# Side-chain changes in a nanobody against a bacterial ATP synthase subunit

The surface covered by this nanobody was made mostly of β-strands, with aromatic and aliphatic side chains lying among glutamates. It belongs to a bacterial ATP synthase F1 complex delta/epsilon subunit N-terminal domain-containing protein.

Target sequence: MAVAGKLSLEVITPQGVAVREEVDSVVAPGVEGYLEVLPGHTTFLSALQVGQLSYVKDGQERFFRVGEGVLEVLEDRVLVLVESADPIENSGL

Starting nanobody: EVQLVESGGGLVQPGGSLRLSCAASGFTFSFHAMSWVRQAPGKGLEWVATIFRDPSDQDYVDSVKGRFTISRDNAKKSLYLQMNSLRAEDTAVYYCAKLVIGGGGKAYRGQGTLVTVSS

Predicted complex (target, then binder):
Amino acid sequence: MAVAGKLSLEVITPQGVAVREEVDSVVAPGVEGYLEVLPGHTTFLSALQVGQLSYVKDGQERFFRVGEGVLEVLEDRVLVLVESADPIENSGL
Amino acid sequence: EVQLVESGGGLVQPGGSLRLSCAASGFTFSFHAMSWVRQAPGKGLEWVATIFRDPSDQDYVDSVKGRFTISRDNAKKSLYLQMNSLRAEDTAVYYCAKLVIGGGGKAYRGQGTLVTVSS
Repeated sequence: MAVAGKLSLEVITPQGVAVREEVDSVVAPGVEGYLEVLPGHTTFLSALQVGQLSYVKDGQERFFRVGEGVLEVLEDRVLVLVESADPIENSGL
Repeated sequence: EVQLVESGGGLVQPGGSLRLSCAASGFTFSFHAMSWVRQAPGKGLEWVATIFRDPSDQDYVDSVKGRFTISRDNAKKSLYLQMNSLRAEDTAVYYCAKLVIGGGGKAYRGQGTLVTVSS
């Protein structure tokens, strides 16, 4: 159950759960472009391409390089099922 | 009301450069990731680049890496795309975009700006 004004994020790979956090927002690499998920009791399903997934927790942004997969939003729960998810440092080149 | 207004498109020769701009209003610009997407004649939308809340974090479609640079100026509420080494396949209408799910958000994009790369 998501906390009011928060999303419940799970990022799951074949190796296990990479992320299980309550977050303010999620940005994910949809196959037709990046999408941002905010709390709002929405239902949504999208395929994901290889790219960067990020989330904001308590004002701090964290990044993961993710493989292909799917993103499902249901009642402020965000489930991300991807081939891989590896933490990355937040820097340019 | 969210508004996104693109500008800076035009006709340019292959190998040339062009800088696109997007003026944003009606939302807290600095809180959101922003994207450029494009639509070539007769084709579907293609994602080009995204810049995150931290402007040093960016991602690009492979076909433009090393040639295009996305940037933002949060004080001016503006998004930019510097396009170098342009090729004929870069010909498209370019849109500044913000895709939001939940929070009363919607898919937002402007009217687009046409980039034509031709001899």

Numbering runs sequentially along each chain and follows no antibody scheme. All structures and binding effects here came from computation, not experiment. Each step was made on the best design so far, called the reference, and compared with it.

## Step 1: I101W

Ile101 in the binder's CDR3 lay against target Val37 and Phe44, its backbone hydrogen-bonded to those of target Glu36 and Leu38. The predicted binding outlook for I101W was negative. The variant could not be placed reliably; tryptophan may be too bulky for this site.

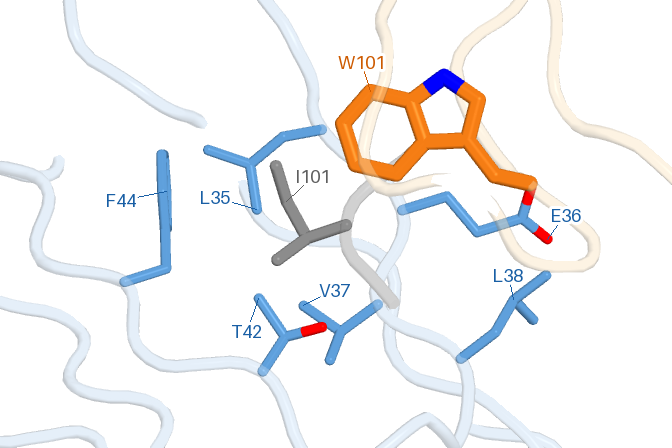
I101W overlaid on the reference pose near target Val37 and Phe44, with the old side chain gray, the new one orange and target residues blue. In every panel, a dashed line is a polar contact in that particular model; the discussion ignores those that don't recur across predictions.

## Step 2: D59E/I101E

Asp59 in CDR2 hydrogen-bonded to target Tyr34, while binder Ile101 covered target Val37 and Phe44. Introducing D59E/I101E gave looser predicted binding. No dependable pose emerged. A charge on that hydrophobic patch is a plausible cost, but neither change was tested alone.

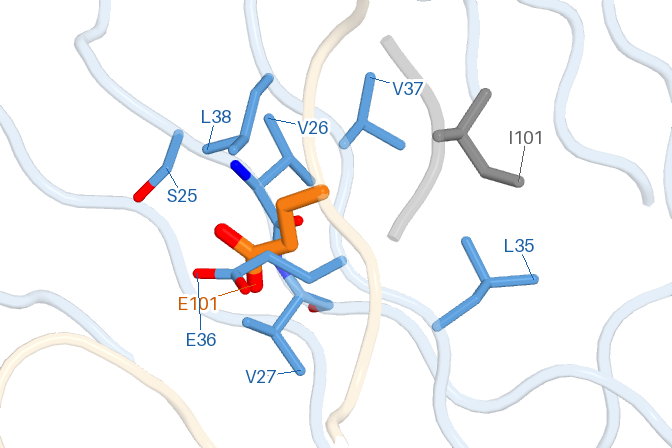
I101E overlaid on the reference pose near target Leu35 and Val37.

## Step 3: H32N/V100R

His32 in CDR1 hydrogen-bonded to target Glu36, and Val100 in CDR3 rested on target Leu38. The model suggested that H32N/V100R left affinity lower than before. The binding geometry was uncertain, so contacts could not explain the loss.

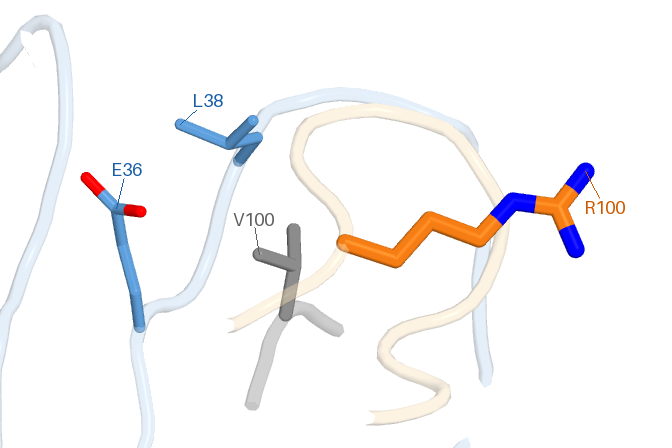
V100R overlaid on the reference pose beside target Glu36 and Leu38.

## Step 4: S35I/R53M

Ser35 in CDR1 grazed target Tyr34, and Arg53 in CDR2 leaned on target Val56. Applied to this binder, S35I/R53M was predicted to be detrimental. Both changes replaced polar groups with hydrophobic ones, but the complex was unresolved and their effects could not be separated.

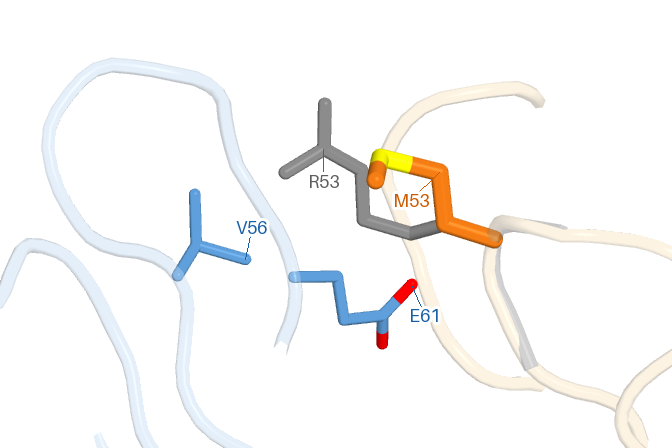
R53M overlaid on the reference pose beside target Val56 and Glu61.

## Step 5: D59W/G102L

D59W/G102L altered binder Asp59, the partner of target Tyr34, and Gly102 in CDR3, which skimmed target Leu38, Pro39, Gly40 and Thr42. The modelled grip loosened. No clear pose was found, and either larger side chain may have crowded the interface.

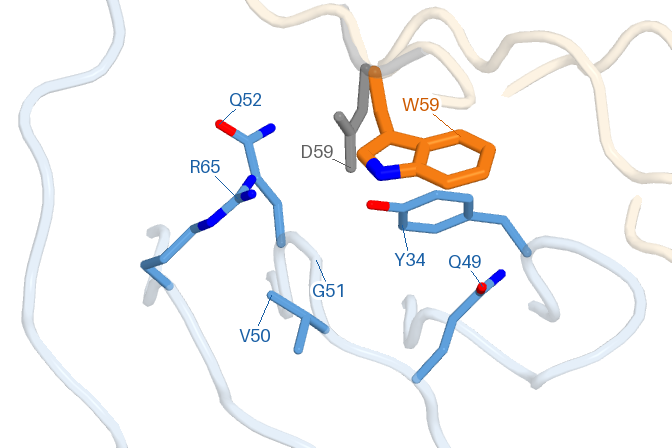
D59W overlaid on the reference pose near target Tyr34, Gln52 and Arg65.

## Step 6: H32Y/T50I

Binder His32 engaged target Glu36, while Thr50 in CDR2 sat against target Tyr34. For H32Y/T50I, the computed outlook was unfavorable. Without a trustworthy pose the cause stayed open, and the starting design remained the reference.

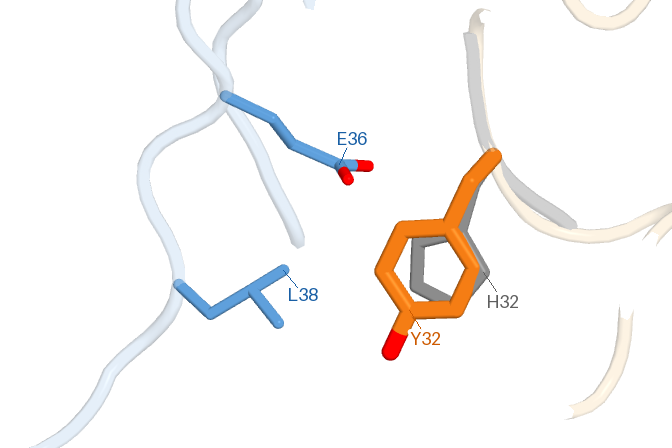
H32Y overlaid on the reference pose beside target Glu36 and Leu38.

## Step 7: D54N

Asp54 in CDR2 hydrogen-bonded to target Asn90. With D54N, predicted binding became far tighter, and this variant became the reference.

Asn54 only brushed target Glu61, and both it and binder Asp57 now lacked hydrogen bonds to target Asn90. The gain may instead have been electrostatic: binder Asp57 lay close to target Glu61, and removing a neighboring carboxylate would ease repulsion in that acidic cluster.

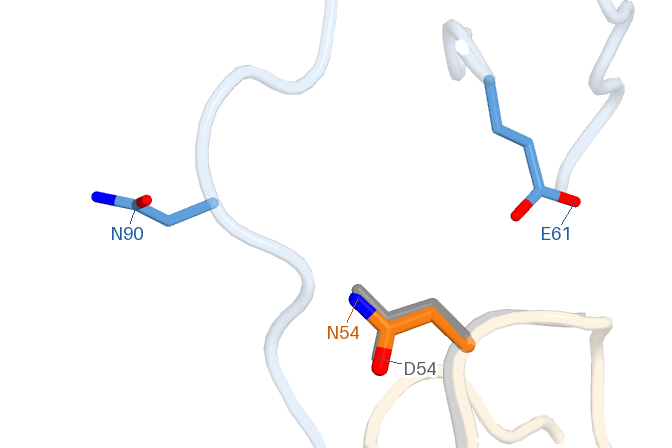
D54N with target Glu61 and Asn90.

## Step 8: D59G/G103S

Binder Asp59 held target Tyr34, and Gly103 in CDR3 shared a main-chain hydrogen bond with target Pro39. The model put affinity far lower after D59G/G103S. No reliable pose remained. Losing the aspartate side chain or the glycine's backbone freedom could each have contributed.

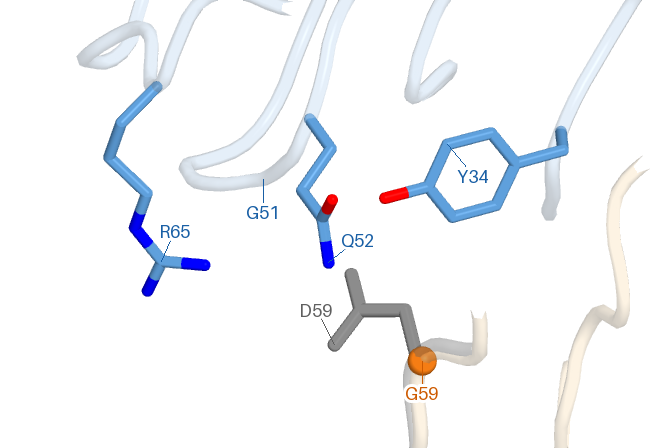
D59G overlaid on the reference pose near target Tyr34, Gln52 and Arg65.

## Step 9: H32K

Binder His32 lay against target Glu36 and hydrogen-bonded to it. H32K was predicted to be strongly detrimental.

Lys32 formed a salt bridge with that glutamate, but binder Ala33, Phe52 and Arg53 lost contact with target Val27, Ser54 and Val56, respectively. Accommodating the charge pair probably shifted the loops at the expense of nearby packing.

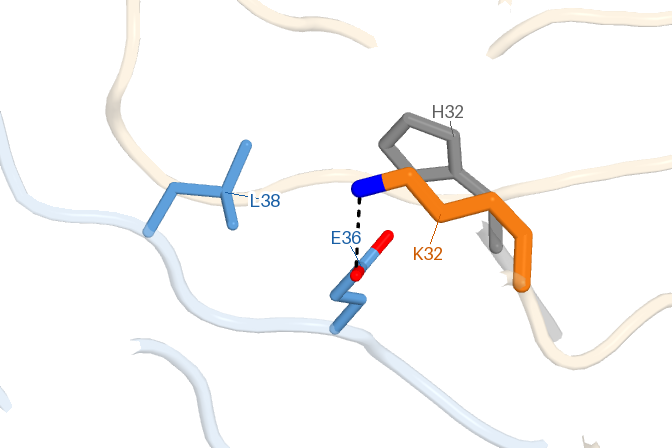
H32K with target Glu36 and Leu38.

## Step 10: H32W

H32W put a larger ring in place of the same histidine beside target Glu36. The binder's computed grip was greatly loosened. Its placement became uncertain, possibly because the indole did not fit beside the target strand.

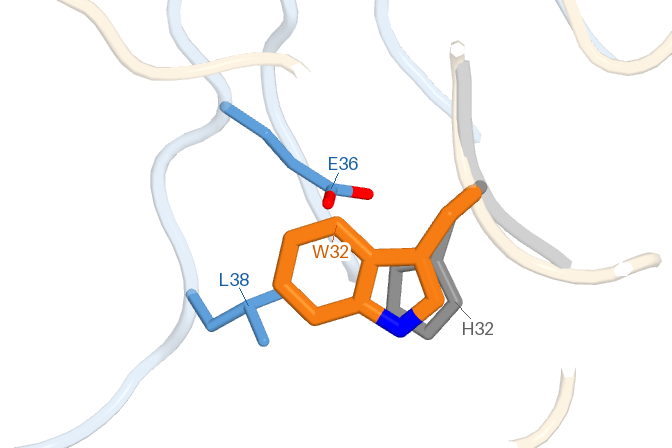
H32W overlaid on the reference pose beside target Glu36 and Leu38.

## Step 11: V100T

Binder Val100 made a nonpolar contact with target Leu38. The predicted outlook for V100T was negative. Thr100 kept that contact and also touched and hydrogen-bonded to target Glu36. The new bond may not have repaid the cost of stripping water from the hydroxyl.

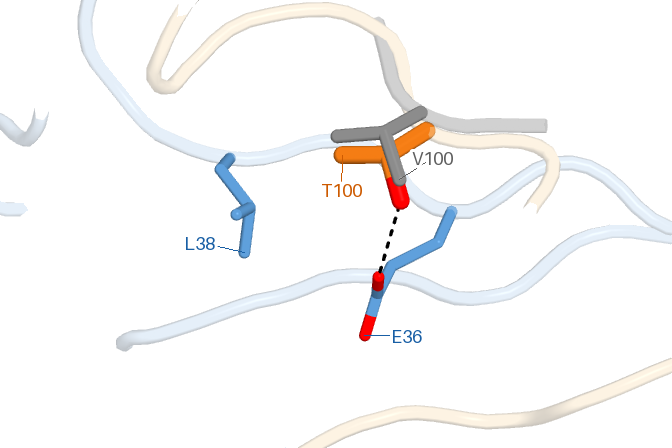
V100T with target Glu36 and Leu38.

## Step 12: A33V

Ala33 in CDR1 nestled against target Val27. Introducing A33V led to weaker modelled binding. Val33 still met that valine, but binder Phe52 lost target Ser54 and binder Arg53 lost target Val56. The extra bulk likely propped CDR2 away from the surface.

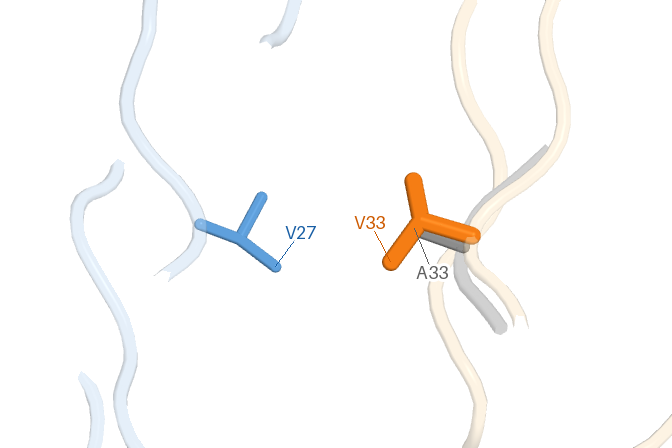
A33V with target Val27.

## Step 13: R53G

In the reference, binder Arg53 lay along target Val56 and Glu61. The model suggested that R53G left affinity far lower. No pose could be trusted. Glycine removed both a contacting side chain and a positive charge near the glutamate, and may also have made CDR2 floppier.

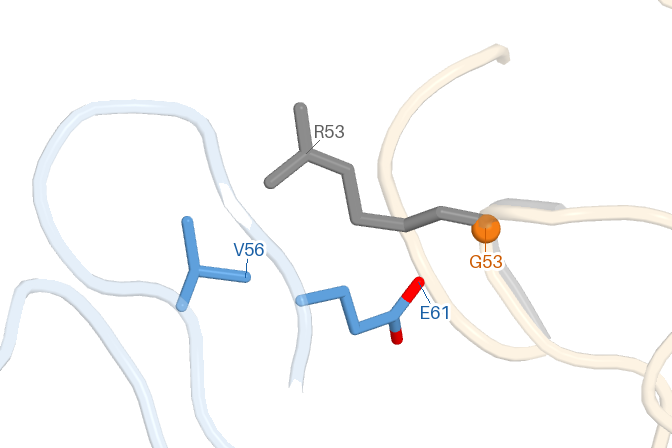
R53G overlaid on the reference pose beside target Val56 and Glu61.

## Step 14: H32L/D57Y

Binder His32 hydrogen-bonded to target Glu36, while Asp57 in CDR2 touched target Phe63 and sat near the like charge of target Glu61. H32L/D57Y was predicted to be beneficial, and both changes were carried forward.

Tyr57 lay against target Phe63 and Asn90, hydrogen-bonding to the latter's backbone. Leu32 scarcely reached target Glu36, but binder Ala33 gained a backbone hydrogen bond with that residue and binder Lys98 settled against it. Binder Asn54 also gained a backbone hydrogen bond with target Glu61. Charge relief and aromatic packing are plausible reasons, although neither change was isolated.

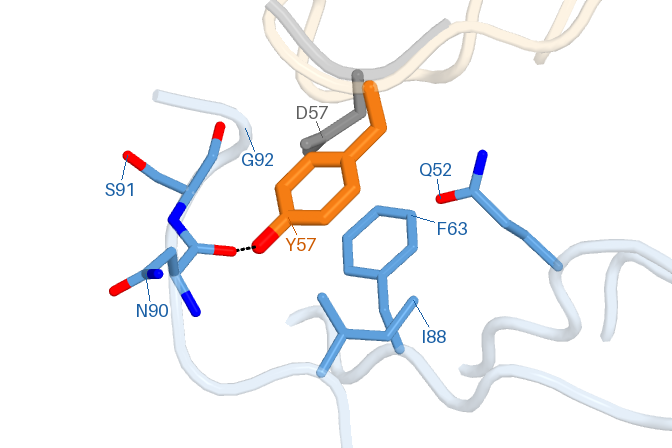
D57Y with target Phe63, Ile88 and Asn90.

## Step 15: F31K/N54D

F31K/N54D altered Phe31 in CDR1, which grazed target Glu36, and binder Asn54, which touched target Phe63 and had a backbone hydrogen bond with target Glu61. The predicted grip tightened, and the pair entered the reference.

Both new residues kept the old contacts, while binder Tyr57 lost its bond to target Asn90, so these contacts do not explain the gain. Lys31 may have complemented the acidic surface from a distance. Aspartate at binder position 54 may have become tolerable once Asp57 was gone, but its own effect here is unknown.

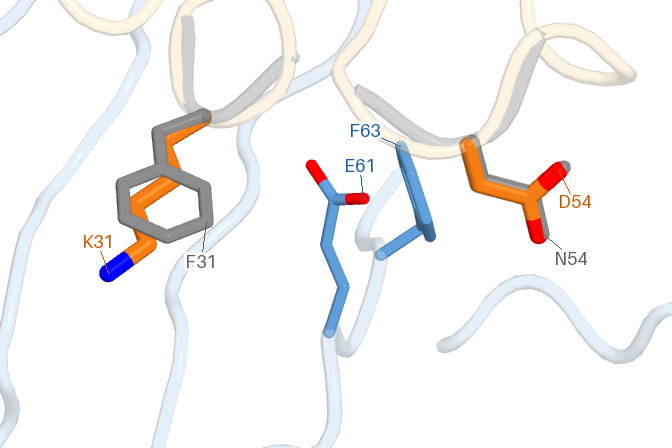
N54D and F31K, with target Glu61 and Phe63.

## Step 16: S56K/I101F

Ser56 in CDR2 had no lasting target contact, whereas binder Ile101 sat on target Val37 and Phe44. The computed outlook for S56K/I101F was negative, and the reference stood.

Lys56 likewise found no stable partner. Phe101 preserved the backbone bonds and the contact with target Phe44, but traded target Val37 for Leu35. A poorer fit for aromatic rings would agree with I101W, though the lysine may share responsibility.

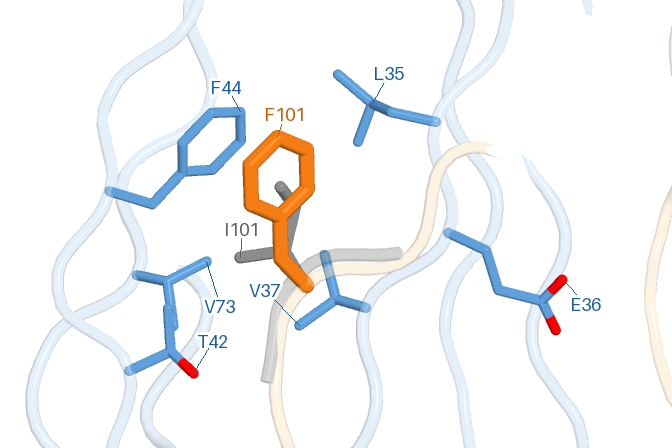
I101F with target Leu35, Val37 and Phe44.

## The resulting design: F31K/H32L/D57Y

The best design came from step 15, with predicted binding far better than the start and a confidently modelled interface. Binder position 54 had returned to its original aspartate.

Final sequence: EVQLVESGGGLVQPGGSLRLSCAASGFTFSKLAMSWVRQAPGKGLEWVATIFRDPSYQDYVDSVKGRFTISRDNAKKSLYLQMNSLRAEDTAVYYCAKLVIGGGGKAYRGQGTLVTVSS

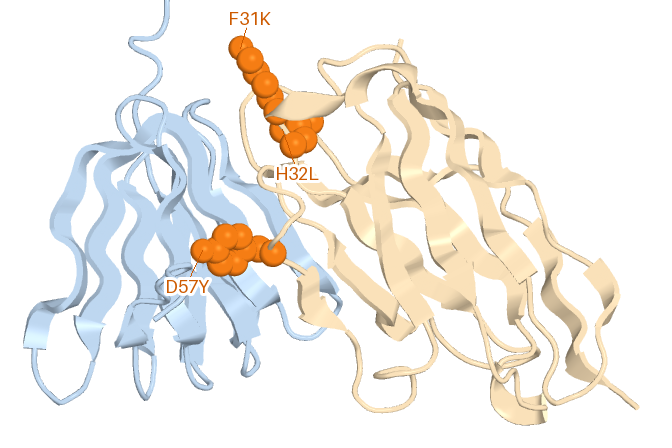
The final complex, with the target pale blue, the binder pale orange and the F31K/H32L/D57Y side chains as orange spheres.

## What this target wants

The predictions favor a CDR3 whose backbone pairs with target Glu36, Leu38 and Pro39 through binder Leu99, Ile101 and Gly103. Aliphatic side chains suited this stretch, with binder Val100 on target Leu38 and binder Ile101 on target Val37 and Phe44. Beside them, binder Lys98 formed a salt bridge with target Glu36.

They also favor covering the target's aromatic residues. Binder Trp47, Thr50, Phe52 and Asp59 surrounded target Tyr34, and binder Phe52 and Tyr57 met target Phe63. Small Ala33 and long, basic Arg53 were each preferred in the binder to the substitutes tried, while Lys31, Leu32 and Tyr57 were supported only in paired changes.

On the binder, the predictions argue against lysine or tryptophan at 32, extra bulk at 33, glycine at 53, threonine at 100 and large rings at 101. They also suggest avoiding acids at both 54 and 57, near target Glu61, and not trading established packing for a new polar bond.